Designing a nanobody against a BrnT family toxin

The target was a BrnT family toxin from Hyphomicrobiales, possibly a single domain of it: MRSPRFTWDPAKNRLNLAKHGIAFEDVVSMFDGPRAERQDDRFDYGEIRNVAIGLANGHETTVIYTVNDDGQIRIISAWRSIEG

The starting binder was a nanobody of 122 residues: QVQLQESGGGLVQAGGSLRLSCAASGTIDSLNVMGWYRQAPGKERELVAGIFSSGIAYYADSVKGRFTISRDNAKNTVYLQMNSLKPEDTAVYYCAVFTIVFTDPVTARNYWGQGTQVTVSS

Structure prediction before any mutation:
Amino acid sequence: MRSPRFTWDPAKNRLNLAKHGIAFEDVVSMFDGPRAERQDDRFDYGEIRNVAIGLANGHETTVIYTVNDDGQIRIISAWRSIEG
Amino acid sequence: QVQLQESGGGLVQAGGSLRLSCAASGTIDSLNVMGWYRQAPGKERELVAGIFSSGIAYYADSVKGRFTISRDNAKNTVYLQMNSLKPEDTAVYYCAVFTIVFTDPVTARNYWGQGTQVTVSS
């Protein structure tokens, strides 16, 4: 394997699981299915950030990610919707 | 705030058809999913179909080939065409919207309608 399709900061993954109940391993399947997405350009994050809503294990899931120069998807955070 | 108004439920014989509609009022982000869920007595609420703002649809296995979801983005309205109805389709059908809210930090909200009864007699 030269590079995996997905990457993430392991510390961010642990924090996301503790805070939102979602591990990034469980989000990767979302990228093989239908989703809606756009770039989040509200701030200069020092990188291009994308916001997507799709399905992870049959549940509507929101993810923040970027794409590295190698084409890898780097997952930054993920969560499920809150009743409004 | 988003409010959802369902219509189109009712009583129908097995093999028949119904068309549900749900209009969303208020402001939703262009990045959203609208869908239909159902709950039969004594059962958990379950997905029926969803459709992304892009127009891409997905379905529960139990309704594939019989139900078609569609949406009108200009009206923020989602439709469910239900054909070849079976008694096991009897349930309260709920419209739902899942939308991104660009706060700091970004969040996602879901909104639900009050539900419409669909009853399929044998």

The site was a patch of strands and adjoining loops on the target. It included a hydrophobic group (Ala36, Val51, Ile53 and Trp79), the charged side chains of Arg38 and Glu60, and the tail from Ser81 to Gly84. The nanobody met it mainly with CDR1 and CDR2 near Ala36 and with CDR3 running from Arg42 to the tail. Residues are numbered sequentially along each chain, not by an antibody scheme.

All structures and outcomes here were computed by structure prediction, and none was measured. Each mutant was made from the current lead, initially the starting nanobody, and compared with it.

The first mutant, F98H in CDR3, was predicted to bind more weakly. Phe98 had rested against the target's Glu60, and histidine kept that contact and added a hydrogen bond to it. A new hydrogen bond need not be a net gain, since both partners must give up water to form it, and here it may not have repaid the loss of a hydrophobic ring.

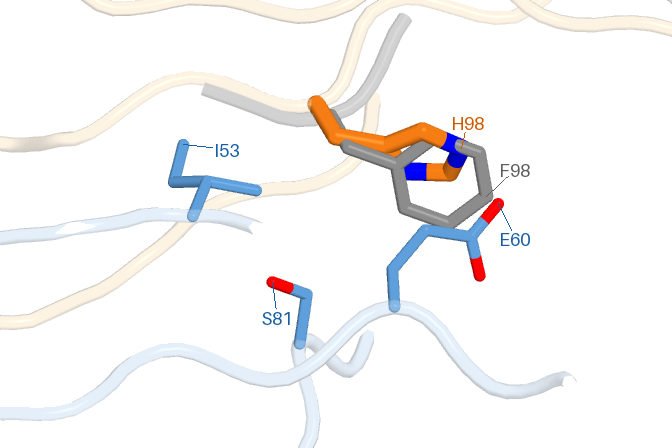
F98H beside the target's Ile53, Glu60 and Ser81, with the old side chain gray, the new one orange and target residues blue. Only one of the repeated predictions is pictured each time, with dashes for its possible hydrogen bonds; the discussion ignores those that don't recur across predictions.

S30N, in CDR1, left computed binding about the same. Ser30 had formed a hydrogen bond to the target's Arg38, whereas asparagine made no lasting contact. That bond was apparently worth little, and the lead was unchanged.

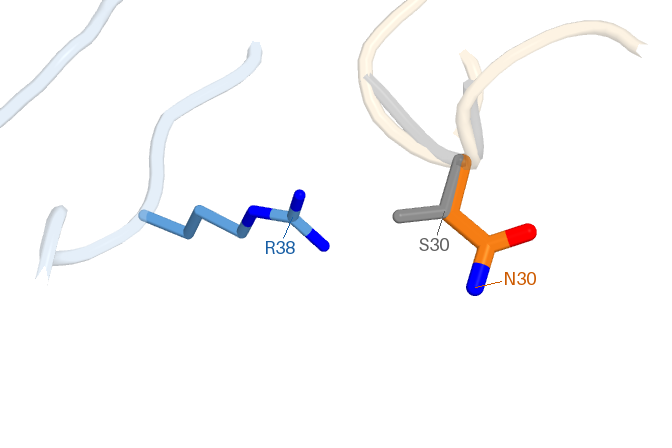
S30N and the target's Arg38.

With V33W, also in CDR1, predicted binding was weaker. Val33 had touched the target's Ile53, but the much larger tryptophan lay against Glu60 instead. The binder's Phe98 and Ile100 picked up contact with Ile53, while its Tyr58 lost a hydrogen bond to Glu60. The indole probably crowded a carboxylate that was better served by polar partners.

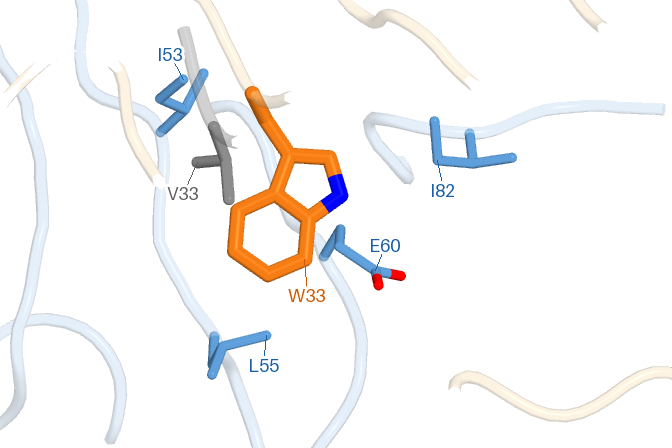
V33W with the target's Ile53, Leu55, Glu60 and Ile82.

S53G, in CDR2, made no real difference to predicted binding and was not kept. The binder's Ser53 had only grazed the target's Ala36, so little was given up directly. Elsewhere, gains such as the binder's Tyr37 reaching the target's Ile82 came with losses in CDR3, and the two seem to have balanced.

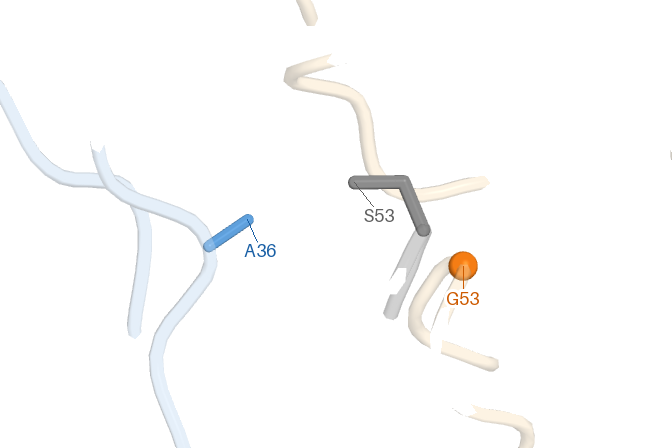
S53G near the target's Ala36.

The next mutant combined D29S, L31R, S53G and Y58F, and computed binding went down sharply. It could not be placed reliably on the target, so only the old contacts offered clues. Asp29 had formed a salt bridge with the target's Arg38, Leu31 had nestled among its Ala36, Glu37, Val51 and Ile53, and the Tyr58 hydroxyl had bonded to its Glu60. Putting arginine into a largely hydrophobic spot was a plausible cause, but the mutations were not separated.

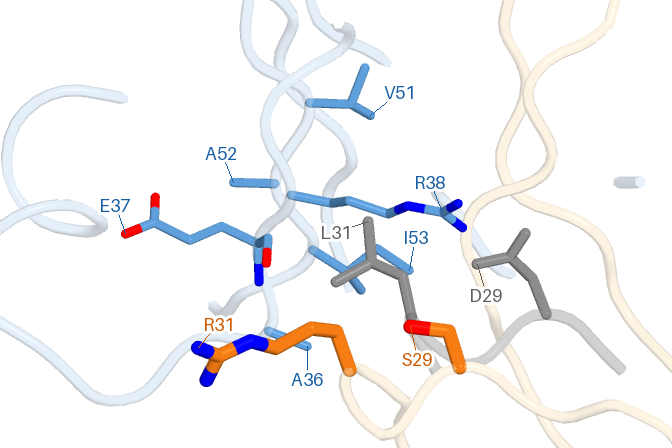
L31R and D29S with the target's Ala36 to Arg38 and Val51 to Ile53.

N110Y, in CDR3, was predicted to weaken binding. Asn110 had held the target's tail through a hydrogen bond to Ser81 and backbone pairing with Ile82 and Gly84. Tyrosine still touched Ser81 but bonded to Glu60, and the backbone pairing disappeared. The binder's Ala108 and Tyr111 also lost contacts with the tail, suggesting that the large ring disturbed the fit of the whole segment.

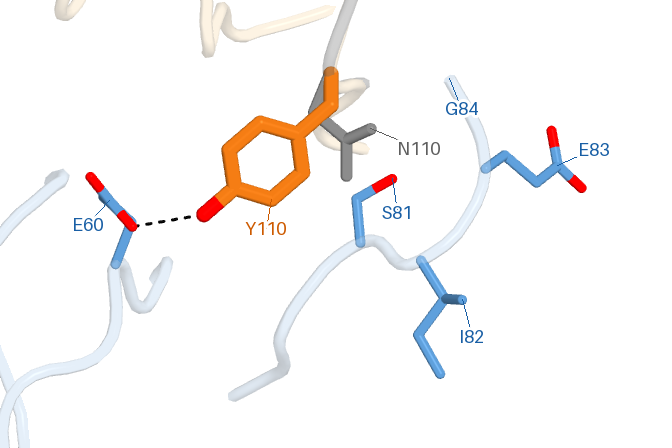
N110Y with the target's Glu60 and Ser81 to Gly84.

A mutant carrying L31F, F52L, F98Y and F102W was predicted to bind far more weakly, and no dependable binding mode emerged. All four binder positions had made close contacts, including Phe52 with the target's Pro34, Arg35, Ala36 and Gly54, and Phe102 with its Arg38, Asp40, Arg42 and Val51. The replacements were chemically similar but differently shaped, which may have been too much to accommodate at once.

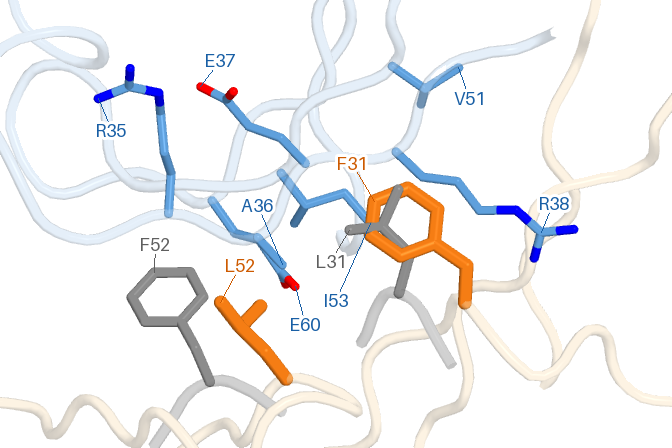
L31F and F52L among target residues including Ala36, Val51, Ile53 and Glu60.

F52Y alone, in CDR2, gave weaker predicted binding and left the nanobody's placement uncertain. The mutation added just a hydroxyl to the ring that had lain between the target's Pro34 and Gly54. One possibility is that this space had no room for a longer side chain, although there were no new contacts to confirm it.

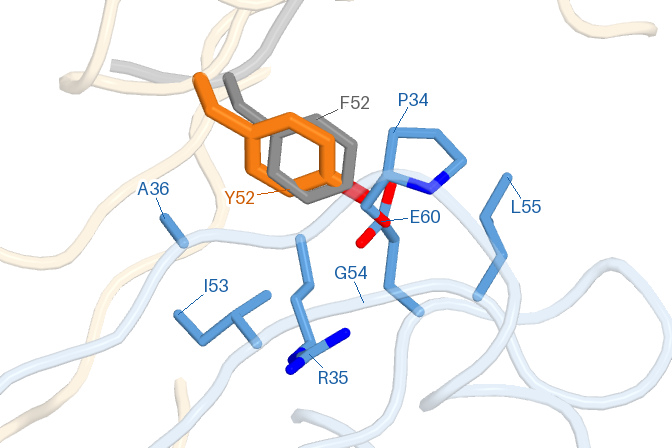
F52Y with the target's Pro34 to Ala36, Ile53 to Leu55, and Glu60.

The CDR3 mutant R109Y was predicted to bind more tightly, and it became the current lead. Tyrosine touched the same target residues as arginine had, Ile82 and Gly84. The binder's Thr107 also reached Ile82, while its Ser30 lost the bond to Arg38 and its Ile100 lost contact with Thr62. A flat, rigid ring probably covered the isoleucine and the exposed glycine backbone better than a flexible, charged chain.

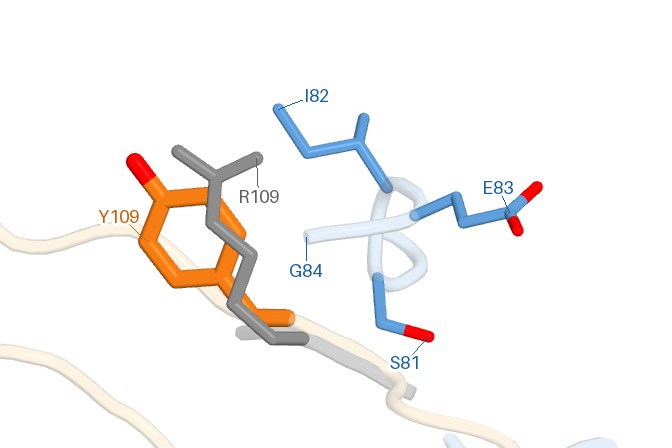
R109Y against the target's Ser81 to Gly84.

Computed binding went down steeply with N110M. Methionine preserved the backbone pairing with the target's Ile82 and Gly84, but it lost asparagine's hydrogen bonds and contact with Ser81 and extended to Glu60. Tyrosine had also reached that glutamate, so long side chains seemed to overshoot the space beside Ser81.

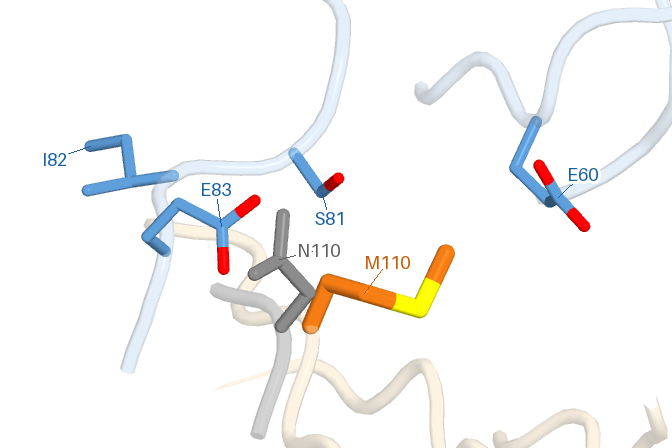
N110M with the target's Glu60 and Ser81 to Glu83.

A108T, in CDR3, was predicted to weaken binding. Ala108 had sat against the target's Trp79 and Ser81 and paired its backbone with Ile82. Threonine formed hydrogen bonds to the target's Thr62 and Trp79, but the backbone pairing was lost, along with the tail contacts of the binder's Thr107 and Tyr109. The extra bulk probably lifted this part of the loop off the tail, a cost the new bonds did not cover.

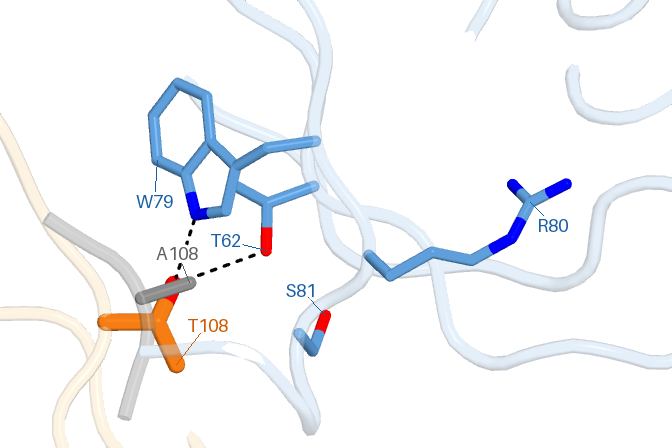
A108T with the target's Thr62 and Trp79 to Ser81.

For the combination of F102H, T107I, Y109W and N110D, predicted binding was much weaker, with no trustworthy arrangement of the two proteins. These mutations replaced the ring near the target's Arg42 together with three residues along its tail. Altering both ends of the CDR3 contact surface may have left too little to hold it, but no single mutation could be blamed.

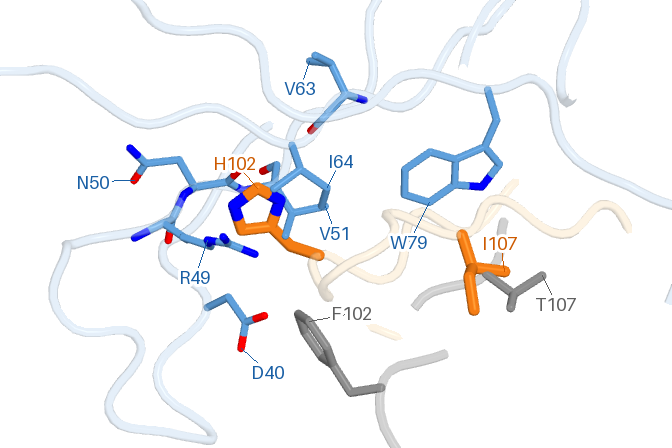
F102H and T107I, with the mutant laid onto the earlier design's pose, near target residues including Asp40, Val51, Ile64 and Trp79.

Y109K was predicted to weaken binding greatly. Lysine kept no stable hold on the target's Ile82 or Gly84, and the binder's Thr107 lost Ile82 as well. Charge alone was an unlikely explanation, because arginine had made both contacts. Tyrosine and arginine each have a flat group that lysine lacks, which suggested that shape mattered here.

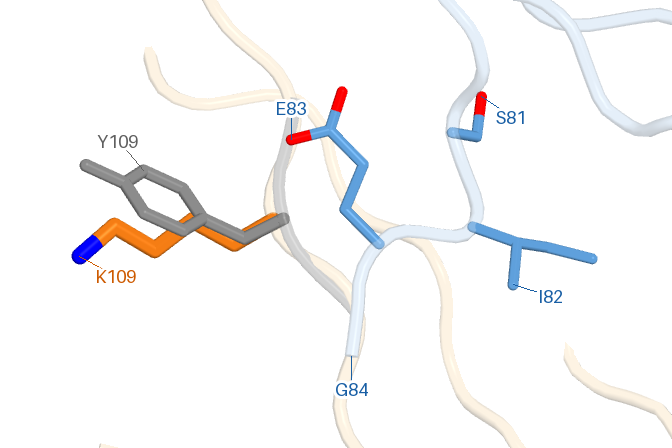
Y109K beside the target's Ser81 to Gly84.

Predicted binding was essentially unchanged by S30D, and the lead stayed as it was. Serine and aspartate both merely brushed the target's Arg38. Placing a negative charge near an arginine did not produce a salt bridge, and position 30 again looked peripheral.

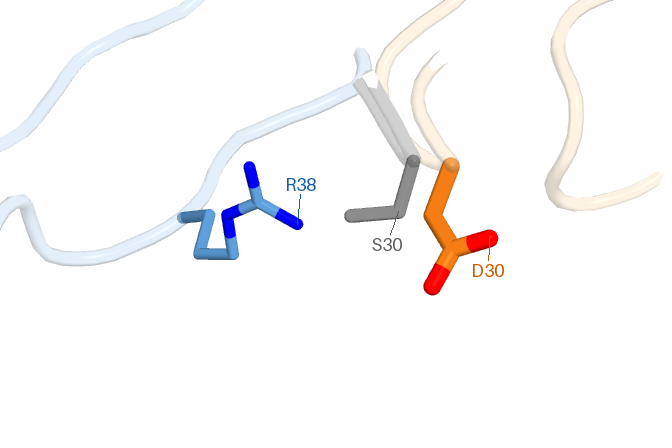
S30D and the target's Arg38.

I100V, in CDR3, was predicted to strengthen binding and was carried forward with R109Y in the current lead. Ile100 had touched the target's Val51 and Ile53. Valine, one carbon smaller, kept Ile53, while the binder's Val106 gained contact with Val51. Trimming the side chain may have let the loop settle more closely on this hydrophobic patch.

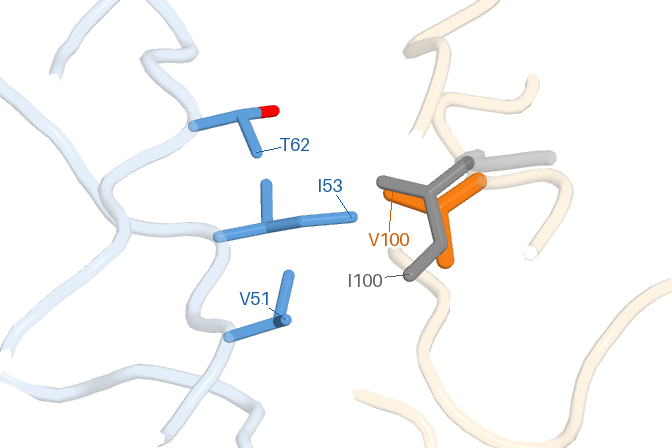
I100V with the target's Val51, Ile53 and Thr62.

L31I, F98H, A108G and N110I together gave far weaker predicted binding. Ile31 kept leucine's contacts and added the target's Arg38, and His98 again bonded to Glu60. Gly108 and Ile110 retained their backbone pairing with the tail, but glycine gave up alanine's contacts with the target's Thr62, Trp79 and Ser81, and Ile110 touched Glu83 instead of Ser81. Leaving Ser81 without either of these partners may have contributed, though the individual effects were unknown.

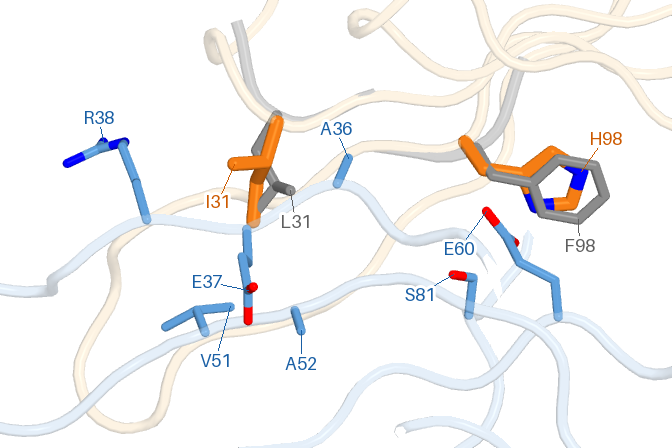
L31I and F98H with target residues including Ala36, Arg38, Val51, Glu60 and Ser81.

Computed binding also fell heavily for the mutant with F98L, T107S, Y109R and N110I. Leu98 added contacts with the target's Ile53 and Ser81, and Ser107 skimmed Trp79 instead of Ile82. Arg109 kept tyrosine's contacts and bonded to the backbone of the target's Glu83, while Ile110 touched Ser81 and Glu83 without asparagine's bonds to Ser81. Undoing the favorable R109Y probably cost something, but the contacts did not explain so large a fall.

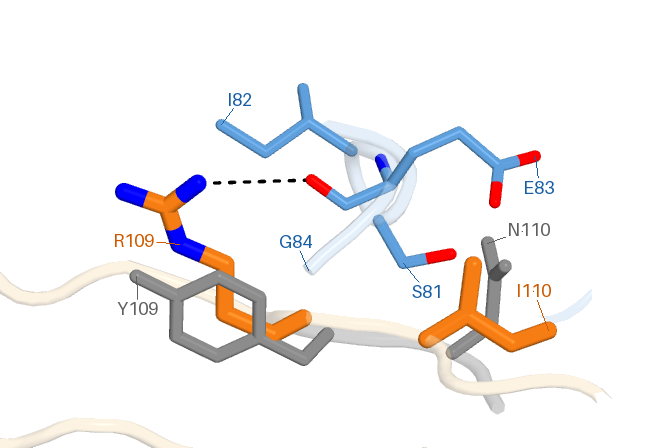
N110I and Y109R along the target's Ser81 to Gly84.

The mutant combining D29F, F52H, F98H and N110I was predicted to bind more tightly and became the current lead, with all four mutations kept. Phe29 gave up the salt bridge to the target's Arg38 and found no regular partner. His52 kept phenylalanine's contacts with Pro34, Arg35 and Ala36 and added hydrogen bonds to Glu60 and the backbone of the target's Ile53. His98 touched Ile53 and Glu60 and now bonded to Ser81, while Ile110 lay against Ser81 and Glu83 with its backbone pairing intact. Nearby, the binder's Ser54 gained a bond to the backbone of Arg35, its Tyr37 lost one to Glu60, and its Ala108 lost contact with Thr62 and Trp79.

F98H had lowered predicted binding on its own, and N110I had appeared in two poorer mutants, so context seemed to matter. One reading is that His52 satisfied the target's Glu60, leaving His98 to supply the bond to Ser81 that Asn110 had provided. No mutant isolated these effects, so the credit belonged to the set.

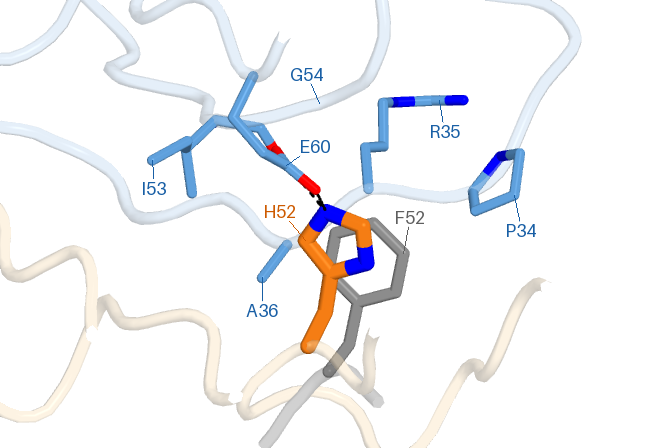
F52H with the target's Pro34 to Ala36, Ile53, Gly54 and Glu60.

With V100L, computed binding went down sharply, and the complex could no longer be modelled with confidence. Val100 had fitted against the target's Ile53 and Thr62. Valine and isoleucine both branch close to the backbone, whereas leucine carries its bulk farther out, where it probably did not fit. The mutation was not kept.

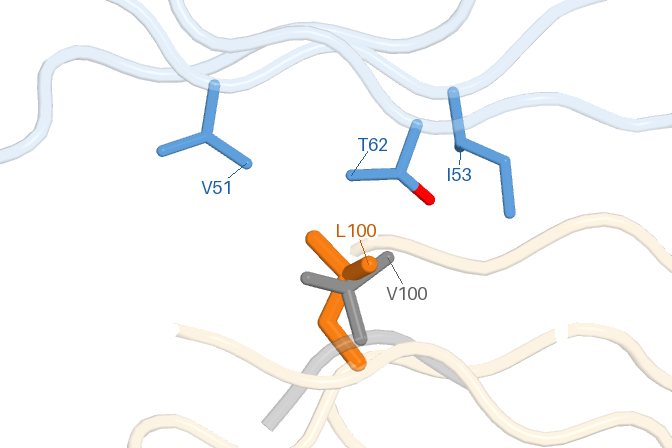
V100L with the target's Val51, Ile53 and Thr62.

The best design overall therefore carried D29F, F52H, F98H, I100V, R109Y and N110I. It was predicted to bind far more tightly than the starting nanobody, and its interface was modelled with confidence.

Its sequence was: QVQLQESGGGLVQAGGSLRLSCAASGTIFSLNVMGWYRQAPGKERELVAGIHSSGIAYYADSVKGRFTISRDNAKNTVYLQMNSLKPEDTAVYYCAVHTVVFTDPVTAYIYWGQGTQVTVSS

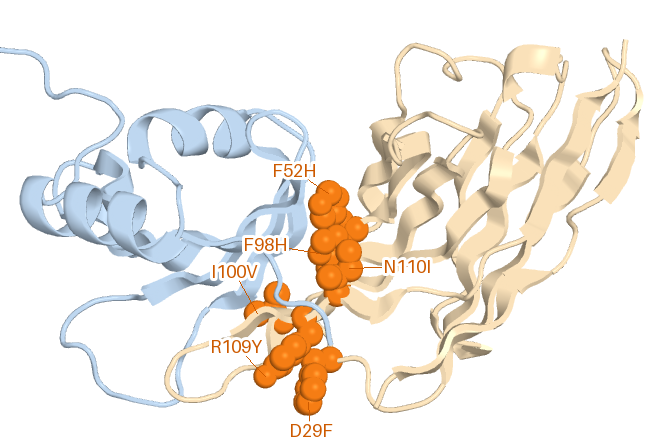
The whole final complex, with the target pale blue, the binder pale orange and the side chains that differ from the start as orange spheres.

Taken together, the predictions favored a binder that paired its backbone with the target's tail at positions 108 and 110, with a small alanine at 108 and a flat tyrosine at 109 over the target's Ile82 and Gly84. They favored compact hydrophobic residues around the target's Ile53, namely Val33 and Val100. Leu31 on the same patch and Phe102 near the target's Arg42 were retained throughout, though neither was tested alone. Around the target's Glu60 and Ser81, they favored His52, His98 and Ile110 as a group, introduced with Phe29 and alongside the existing Tyr58.

Binder positions 30 and 53 tolerated the changes tried, and the salt bridge from position 29 could be given up. The predictions disfavored tryptophan at 33, tyrosine at 52, leucine at 100, threonine at 108, lysine at 109 and long side chains at 110, as well as histidine at 98 by itself. Above all, they argued against adding bulk or a hydrogen bond at the expense of the close fit along the target's tail.